# A minibinder against a Lachnospiraceae MPN domain-containing protein

The binder covered a largely hydrophobic patch on two helices of an MPN domain-containing protein from Lachnospiraceae. Around the patch lay exposed backbone groups, an arginine, and a loop carrying an aspartate.

Target sequence: MRITTYKTELNQDNLNVLVKEKSCNCTGVETLNTPSLIAEMFNVVFRLNKQTEEYLYMIALDNKGKPLGVFEISHGMVNMTICNPREIFIKALLCGASGIVIAHNHPSGDTTPSKEDIESYNRLKEAGKLIGINVLDSVIVGNSYYSFHENGI

Starting binder, 92 residues: GEEEEAIEELADLLAEGIEDEEVRALYKQFLLELFRTALEYVRKSDDPRFRRKVQRAVTLIFRSFQRRRKSFKNEEEIDAWVEKSFEEVMSQ

Computed backbone of the complex, before any changes:
């Protein structure tokens, strides 16, 4: 399927706008509706399981679960333990998302979620309910993957 | 209630990165009115199609505000514009 990456920039009037960074085809991944396919896409397209730093990504989805785009939210160890709702929801609102999936890696290879990962995810889910954006899952990538949704979180 | 308090906290959080206090206050007021109006509409119906239409109105109006942010002089103009914009989208 086609995977398009976006970022936000300020235009000449200091307004946030979406800017397309790049687009590529992810052969062998036809949908992003399961955690295993999401993890495979991140590993193939972004090499998430091979990064030496922690990266946080967001997949923005329409009301049918179709990907609108992918965003790198942050990178660096300090940023990976704290999901910033502002950075996530501004981008989701700008692209017209009805749902999102977040994903990050553990460079150690251990995909066990930390307490902070869980608390941050739950706060993000509750905030999303208030504005009509469903936070559908968080996927941790390492030697394998861990889906919060699959594990009842 | 509790939902209205949570909306205010979220609006504060989303506006936090704006350095100019006047711009931040107007942006916060926009977010408050946007989310409060959306909540009012959602409470009218449990129909999934209606709720999806409200959700799309939120994102459409948010994106439109980004293009027009400088044209608003006060909170009353923002509130009126948000309410009118919702009425227009929801009537389509």
């Amino acid at each position: 399927m086609r995977i398009t990456t976006y970022k936000t920039e300020l235009n000449q009037d200091n307004l946030n706008v979406l800017v397309k960074e790049k687009s590529c085809n992810c052969t062998g991944v036809e949908t992003l509706n399961t955690p295993s396919l999401i993890a495979e896409m991140f590993n193939v397209v972004f090499r998430l399981n091979k990064q030496t730093e922690e990266y946080l990504y967001m997949i923005a989805l329409d009301n049918k679960g179709k990907p609108l785009g992918v965003f790198e939210i942050s990178h660096g160890m300090v940023n990976m333990t704290i999901c910033n709702p502002r950075e996530i929801f501004i981008k989701a609102l700008l692209c017209g998302a009805s749902g999102i999936v977040i994903a990050h890696n553990h460079p150690s290879g251990d995909t066990t979620p930390s307490k902070e990962d869980i608390e941050s995810y739950n706060r993000l889910k509750e905030a999303g309910k208030l504005i009509g954006i469903n936070v559908l899952d968080s996927v941790i990538v390492g030697n394998s993957y861990y889906s919060f949704h699959e594990n009842g979180i | 209630g509790e939902e209205e308090e949570a909306i205010e906290e979220l609006a504060d959080l989303l506006a936090e990165g704006i350095e100019d206090e006047e711009v931040r206050a107007l942006y916060k007021q926009f977010l408050l009115e946007l989310f409060r109006t959306a909540l009012e509409y959602v409470r009218k119906s449990d129909d999934p199609r209606f709720r999806r239409k409200v959700q799309r109105a939120v994102t459409l109006i948010f994106r439109s505000f980004q293009r027009r942010r400088k044209s608003f002089k006060n909170e009353e103009e923002i509130d009126a514009w948000v309410e009118k914009s919702f009425e227009e989208v929801m009537s389509q």

The binder's helix 1 lay against target Pro85, Arg86, Leu130 and Ile131, and helix 2 also reached Ile131. Helix 3 ran from target Gly132, across Ile90, Leu93 and Leu94, to Asp13 and Leu15.

All structures and binding outcomes here came from a structure prediction model, and none was measured. Each mutant was made by changing the incumbent, the best binder so far, and was compared with it.

## Helix 1 beside target Pro85

The first change was Leu13 to Glu, at a helix 1 position that rested on target Pro85. The mutant ranked higher and became the incumbent. Glu13 kept the same contact, so the contacts did not explain the gain, although an acidic side chain may have suited the neighborhood of target Arg86.

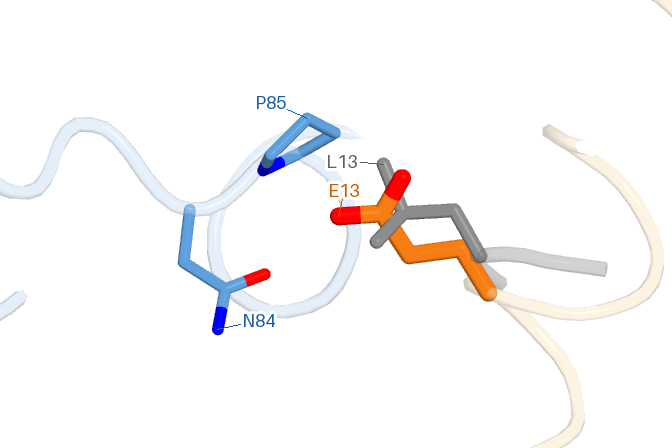
Leu13 to Glu beside target Asn84 and Pro85, with the old side chain gray, the new one orange and target residues blue. Dashes in these pictures mark polar contacts in a single prediction; the description keeps to bonds found in a majority of the models.

## Helix 3 at the target's Asp13 loop

Phe65 to Tyr and Arg69 to Tyr came together in helix 3. Phe65 had no stable target contact, while Arg69 lay against target Leu15. The pair was computed to be favorable and was kept. Tyr69 hydrogen-bonded to target Asn11 and Asp13 and leaned on Asp13 and Leu15, whereas Tyr65 found no partner. Binder Glu16 lost a salt bridge to target Arg86. Tyr69 seemed the likelier contributor, offering a ring and a hydroxyl to a partly polar surface, but this mutant did not separate the two changes.

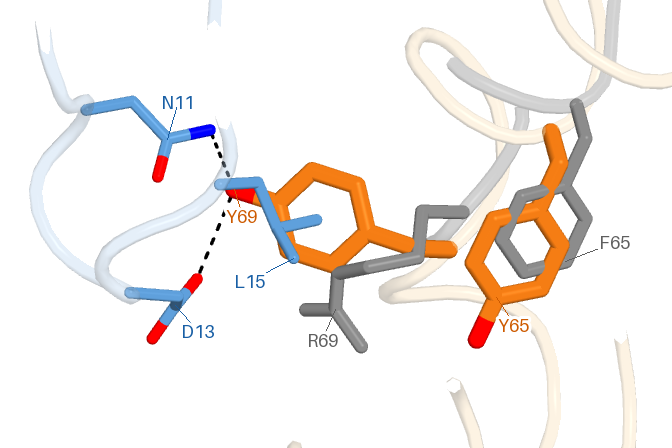
Arg69 to Tyr and Phe65 to Tyr, with target Asn11, Asp13 and Leu15.

Next door, Lys70 to Tyr replaced a residue that formed a salt bridge with target Asp13. The calculation strongly disfavored it, and Lys70 stayed. The tyrosine still touched and hydrogen-bonded to Asp13, but binder Ile18 came away from target Leu15. A neutral hydrogen bond was probably a poor substitute for the charge pair.

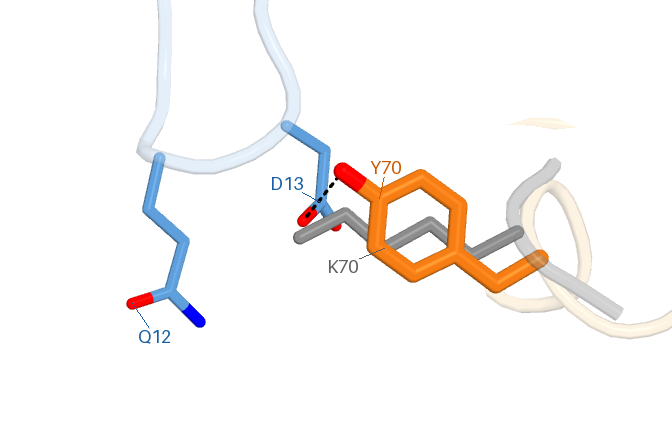
Lys70 to Tyr near target Gln12 and Asp13.

## The target's helical face

Leu39 to Gln in helix 2 was combined with Ala57 to Gly in helix 3. Neither original residue touched the target consistently. The result was a better predicted binder, and both changes carried forward. Gln39 hydrogen-bonded to the backbone of target Lys129 and Leu130, while Gly57 made no lasting contact. Binder Glu13 gained a backbone hydrogen bond to target Arg86, binder Glu16 regained its salt bridge there, and binder Ala6 slipped off target Leu130. The new amide plausibly helped by satisfying backbone groups exposed at the end of a target helix.

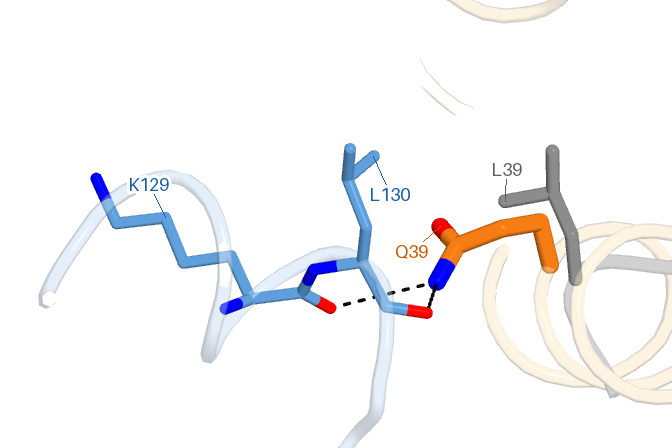
Leu39 to Gln beside target Lys129 and Leu130.

The next mutant carried Ala6 to Lys, Tyr41 to Leu, Phe62 to Tyr and Gln66 to Val. Ala6 in helix 1 grazed target Leu130, and Tyr41 in helix 2 had no regular partner. In helix 3, Phe62 covered target Ile90, Leu93 and Leu94, while Gln66 touched Leu94 and hydrogen-bonded to the backbone of target Asn16.

Together the changes were expected to enhance affinity, and the mutant became the incumbent. Tyr62 retained target Leu93 and Leu94, Val66 retained only Leu94, and Lys6 and Leu41 added no contacts. Binder Val23 reached target Asp13, while binder Glu13 lost its backbone hydrogen bond. These contacts offered no clear explanation.

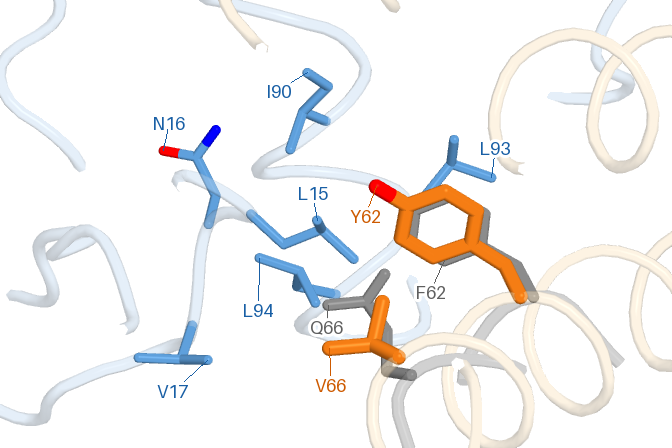
Phe62 to Tyr and Gln66 to Val, with target Asn16, Ile90, Leu93 and Leu94 among the residues drawn.

## Along helix 3 and near target Arg86

Tyr69 to Leu removed the ring that lay on target Asp13 and Leu15 and hydrogen-bonded to Asn11 and Asp13. This mutant ranked lower and was dropped. Leu69 reached only Leu15, and at target Asp13 binder Val23 lost contact while Lys70 gained packing. The comparison suggested that hydrophobic contact alone could not replace tyrosine's polar interactions with the loop.

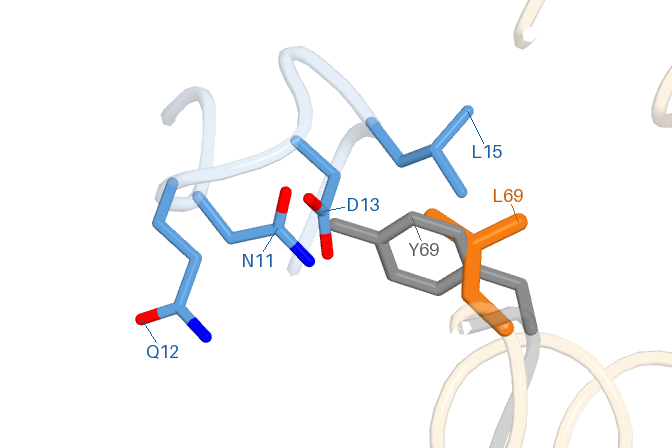
Tyr69 to Leu with target Asn11, Gln12, Asp13 and Leu15.

Glu16 to Asp in helix 1 was paired with Gln55 to Met in helix 3. Glu16, whose salt bridge came and went between models, had no firm contact at this stage. Gln55 lay against target Ser98 and Gly132 and hydrogen-bonded to their backbone. The pair was computed to be unfavorable, so the incumbent stood. Asp16 formed a salt bridge with target Arg86, but Met55 merely touched Gly132. Losing the amide's hydrogen bonds may have outweighed the new charge pair.

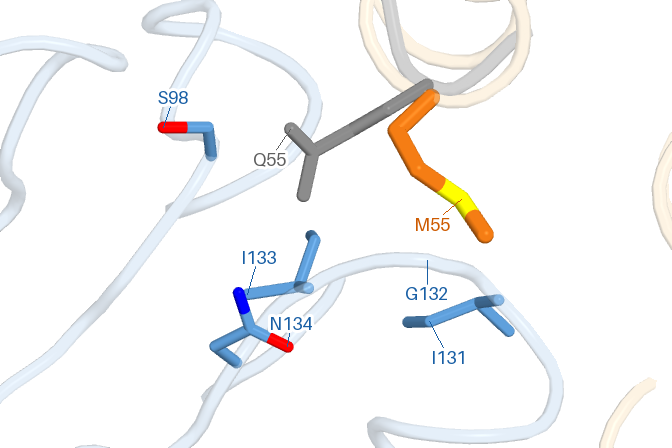
Gln55 to Met near target Ser98, Gly132 and Asn134.

Ser64 to Glu altered a helix 3 residue with no steady hold on the target. The calculation favored it, and it was retained. Glu64 made no stable contact either, leaving the gain unexplained at the interface. Glutamate's greater tendency to form helices was one possible reason.

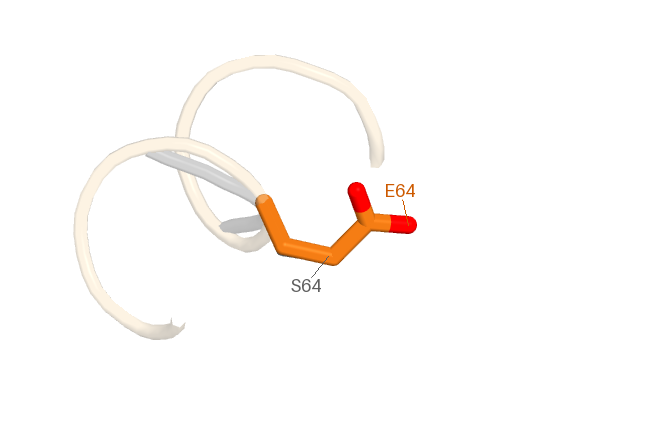
Ser64 to Glu, with no target residue close enough to draw.

Glu16 to Ser and Lys70 to Arg changed two residues then in salt bridges, with target Arg86 and Asp13 respectively. Predicted binding was essentially unchanged, and neither was adopted. Ser16 only brushed Arg86, while Arg70 preserved the bridge to Asp13. Unless opposing effects cancelled, the Glu16 bridge was dispensable and either positive residue served at position 70.

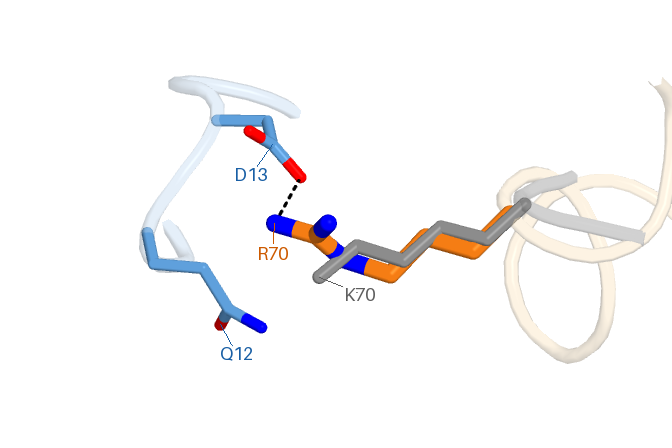
Lys70 to Arg beside target Gln12 and Asp13.

## The hydrophobic patch and its rim

Tyr62 to Leu changed the helix 3 residue seated on target Leu93 and Leu94. The mutant was a far poorer predicted binder and was discarded. It could not be placed on the target with confidence, so no new contacts could be read. Since both phenylalanine and tyrosine had fitted here, the patch probably called for a broad aromatic ring.

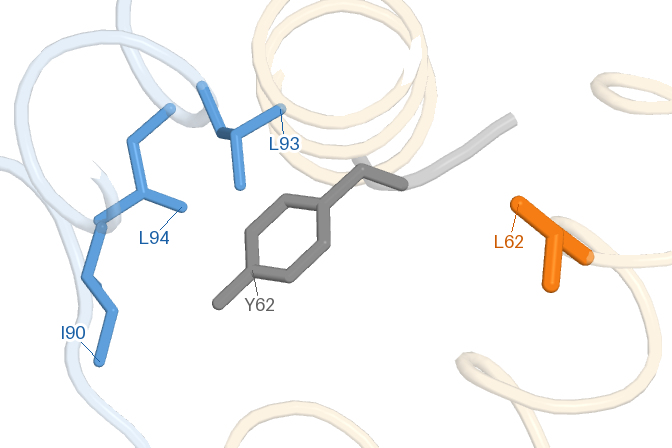
Tyr62 to Leu laid onto the earlier design's pose, with target Ile90, Leu93 and Leu94.

Val42 to Arg, at a helix 2 site without regular target contact, accompanied another Lys70 to Arg at the bridge to target Asp13. The mutant ranked about level with the incumbent, which remained. Arg70 kept the bridge and also touched target Gln12. Arg42 hydrogen-bonded to the backbone of target Leu130, but binder Gln39 lost its bond to target Lys129, perhaps an even trade.

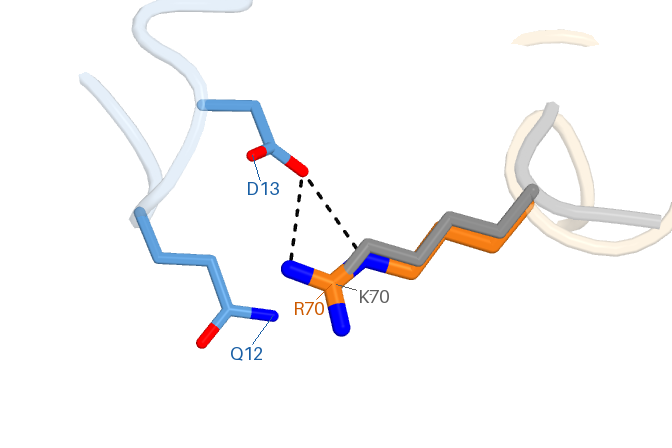
Lys70 to Arg with target Gln12 and Asp13.

Leu14 to Arg, Phe35 to Met, Gln55 to Asn and Arg63 to Ala spanned all three helices. The original residues touched target Arg86, Ile131, Gly132 and Leu94, respectively, with Gln55 also making a backbone hydrogen bond. The set was expected to reduce affinity sharply and was not kept. No reliable binding arrangement emerged. Placing arginine beside target Arg86, shortening the amide or thinning the hydrophobic contacts could each have contributed.

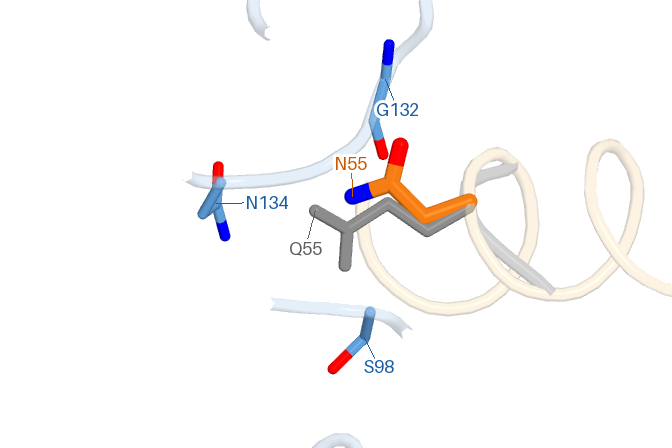
Gln55 to Asn laid onto the earlier design's pose, with target Ser98, Gly132 and Asn134.

## A binder loop and the contact face of helix 3

Ser45 to Asp fell in a binder loop, at a residue with no persistent target contact. The change was computed to be about neutral and was left behind. Asp45 found no partner either, consistent with a position outside the interface.

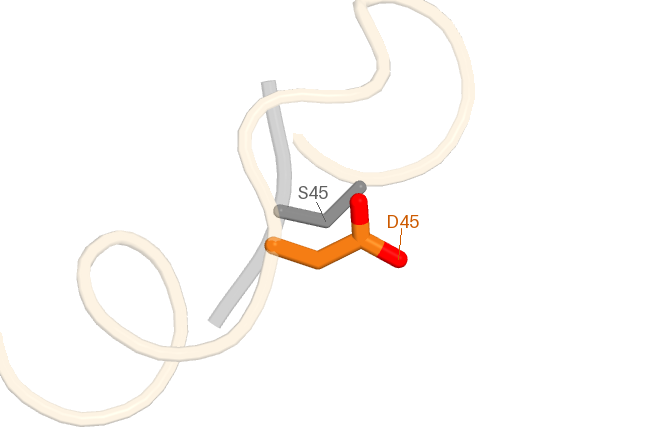
Ser45 to Asp, with no target residue near enough to show.

Glu3 to Ala in helix 1 came with Tyr62 to Phe, Tyr69 to Trp and Lys70 to Val. Glu3 skimmed target Leu130, and Tyr62 sat on target Leu93 and Leu94. Tyr69 engaged target Asn11, Asp13 and Leu15, and Lys70 paired with Asp13. The mutant ranked far lower and was rejected. Its position on the target was too uncertain to interpret. Losing the charge at position 70 was a plausible cause, given the earlier tyrosine there, but no change was isolated.

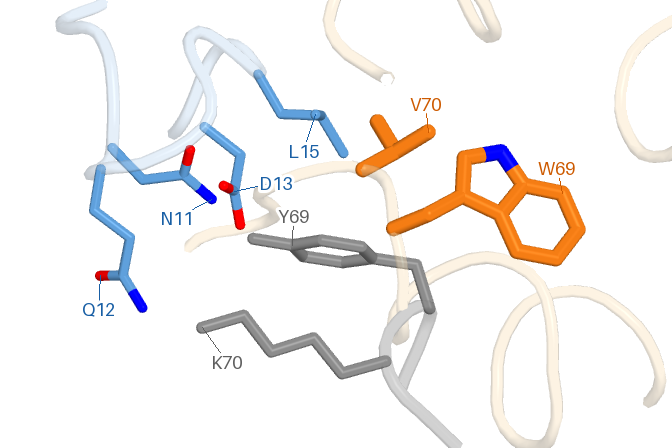
Tyr69 to Trp and Lys70 to Val laid onto the earlier design's pose, with target Asn11, Gln12, Asp13 and Leu15.

Thr59 to His, Leu60 to Lys, Tyr62 to Phe and Lys70 to Glu all lay in helix 3. Thr59 touched target Leu93 and Gly96, Leu60 had no stable partner, Tyr62 covered target Leu93 and Leu94, and Lys70 bridged to target Asp13. The calculation disfavored the combination, and the incumbent held.

His59 kept the threonine's contacts, reached target Ile133 and hydrogen-bonded to the backbone of target Ala97. Phe62 added target Ile90, while Lys60 remained unengaged. Binder Lys6 settled on target Leu130, and binder Tyr69 hydrogen-bonded to target Gln12. Glu70, however, put a negative charge beside Asp13, and that repulsion may have outweighed the added contacts.

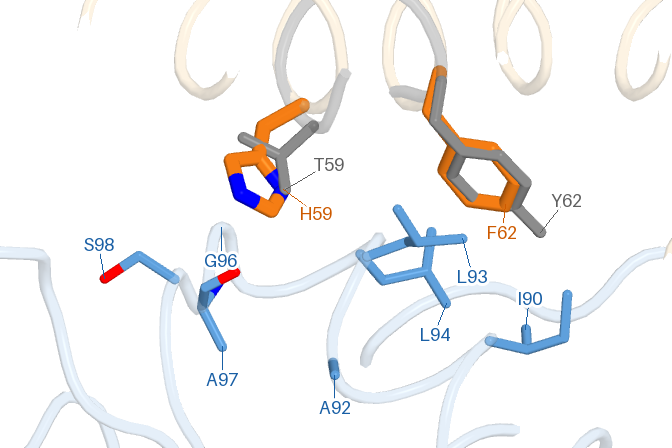
Thr59 to His and Tyr62 to Phe near target Ile90, Leu93, Leu94, Gly96 and Ala97.

## The whole interface

The best design was the incumbent established by Ser64 to Glu. It ranked far higher than the start and had a confidently predicted interface. It also carried Lys6, Glu13, Gln39, Leu41, Gly57, Tyr62, Tyr65, Val66 and Tyr69.

Final binder: GEEEEKIEELADELAEGIEDEEVRALYKQFLLELFRTAQELVRKSDDPRFRRKVQRGVTLIYREYVRRYKSFKNEEEIDAWVEKSFEEVMSQ

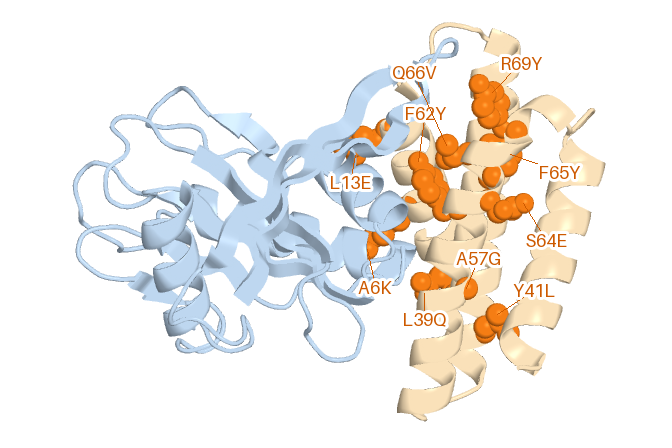
The final complex, with the target pale blue, the binder pale orange and side chains that differ from the start as orange spheres.

The predictions most clearly favored three features of binder helix 3: an aromatic ring at 62 over target Leu93 and Leu94, tyrosine at 69 against target Asn11, Asp13 and Leu15, and a positive side chain at 70 facing Asp13. They also favored glutamate over leucine at binder position 13, and over serine at the noncontacting position 64. Glutamines at 39 and 55, bonding to target backbone, had support only from combined changes. Binder Leu10, Leu14 and Phe35 supplied further packing but were never tested singly.

The calculations argued against leucine at binder position 62 or 69 and, on the variants tried, against a neutral or acidic residue at 70. Added contacts did not by themselves improve predicted binding, which seemed to depend more on matching each side chain to the chemistry it faced.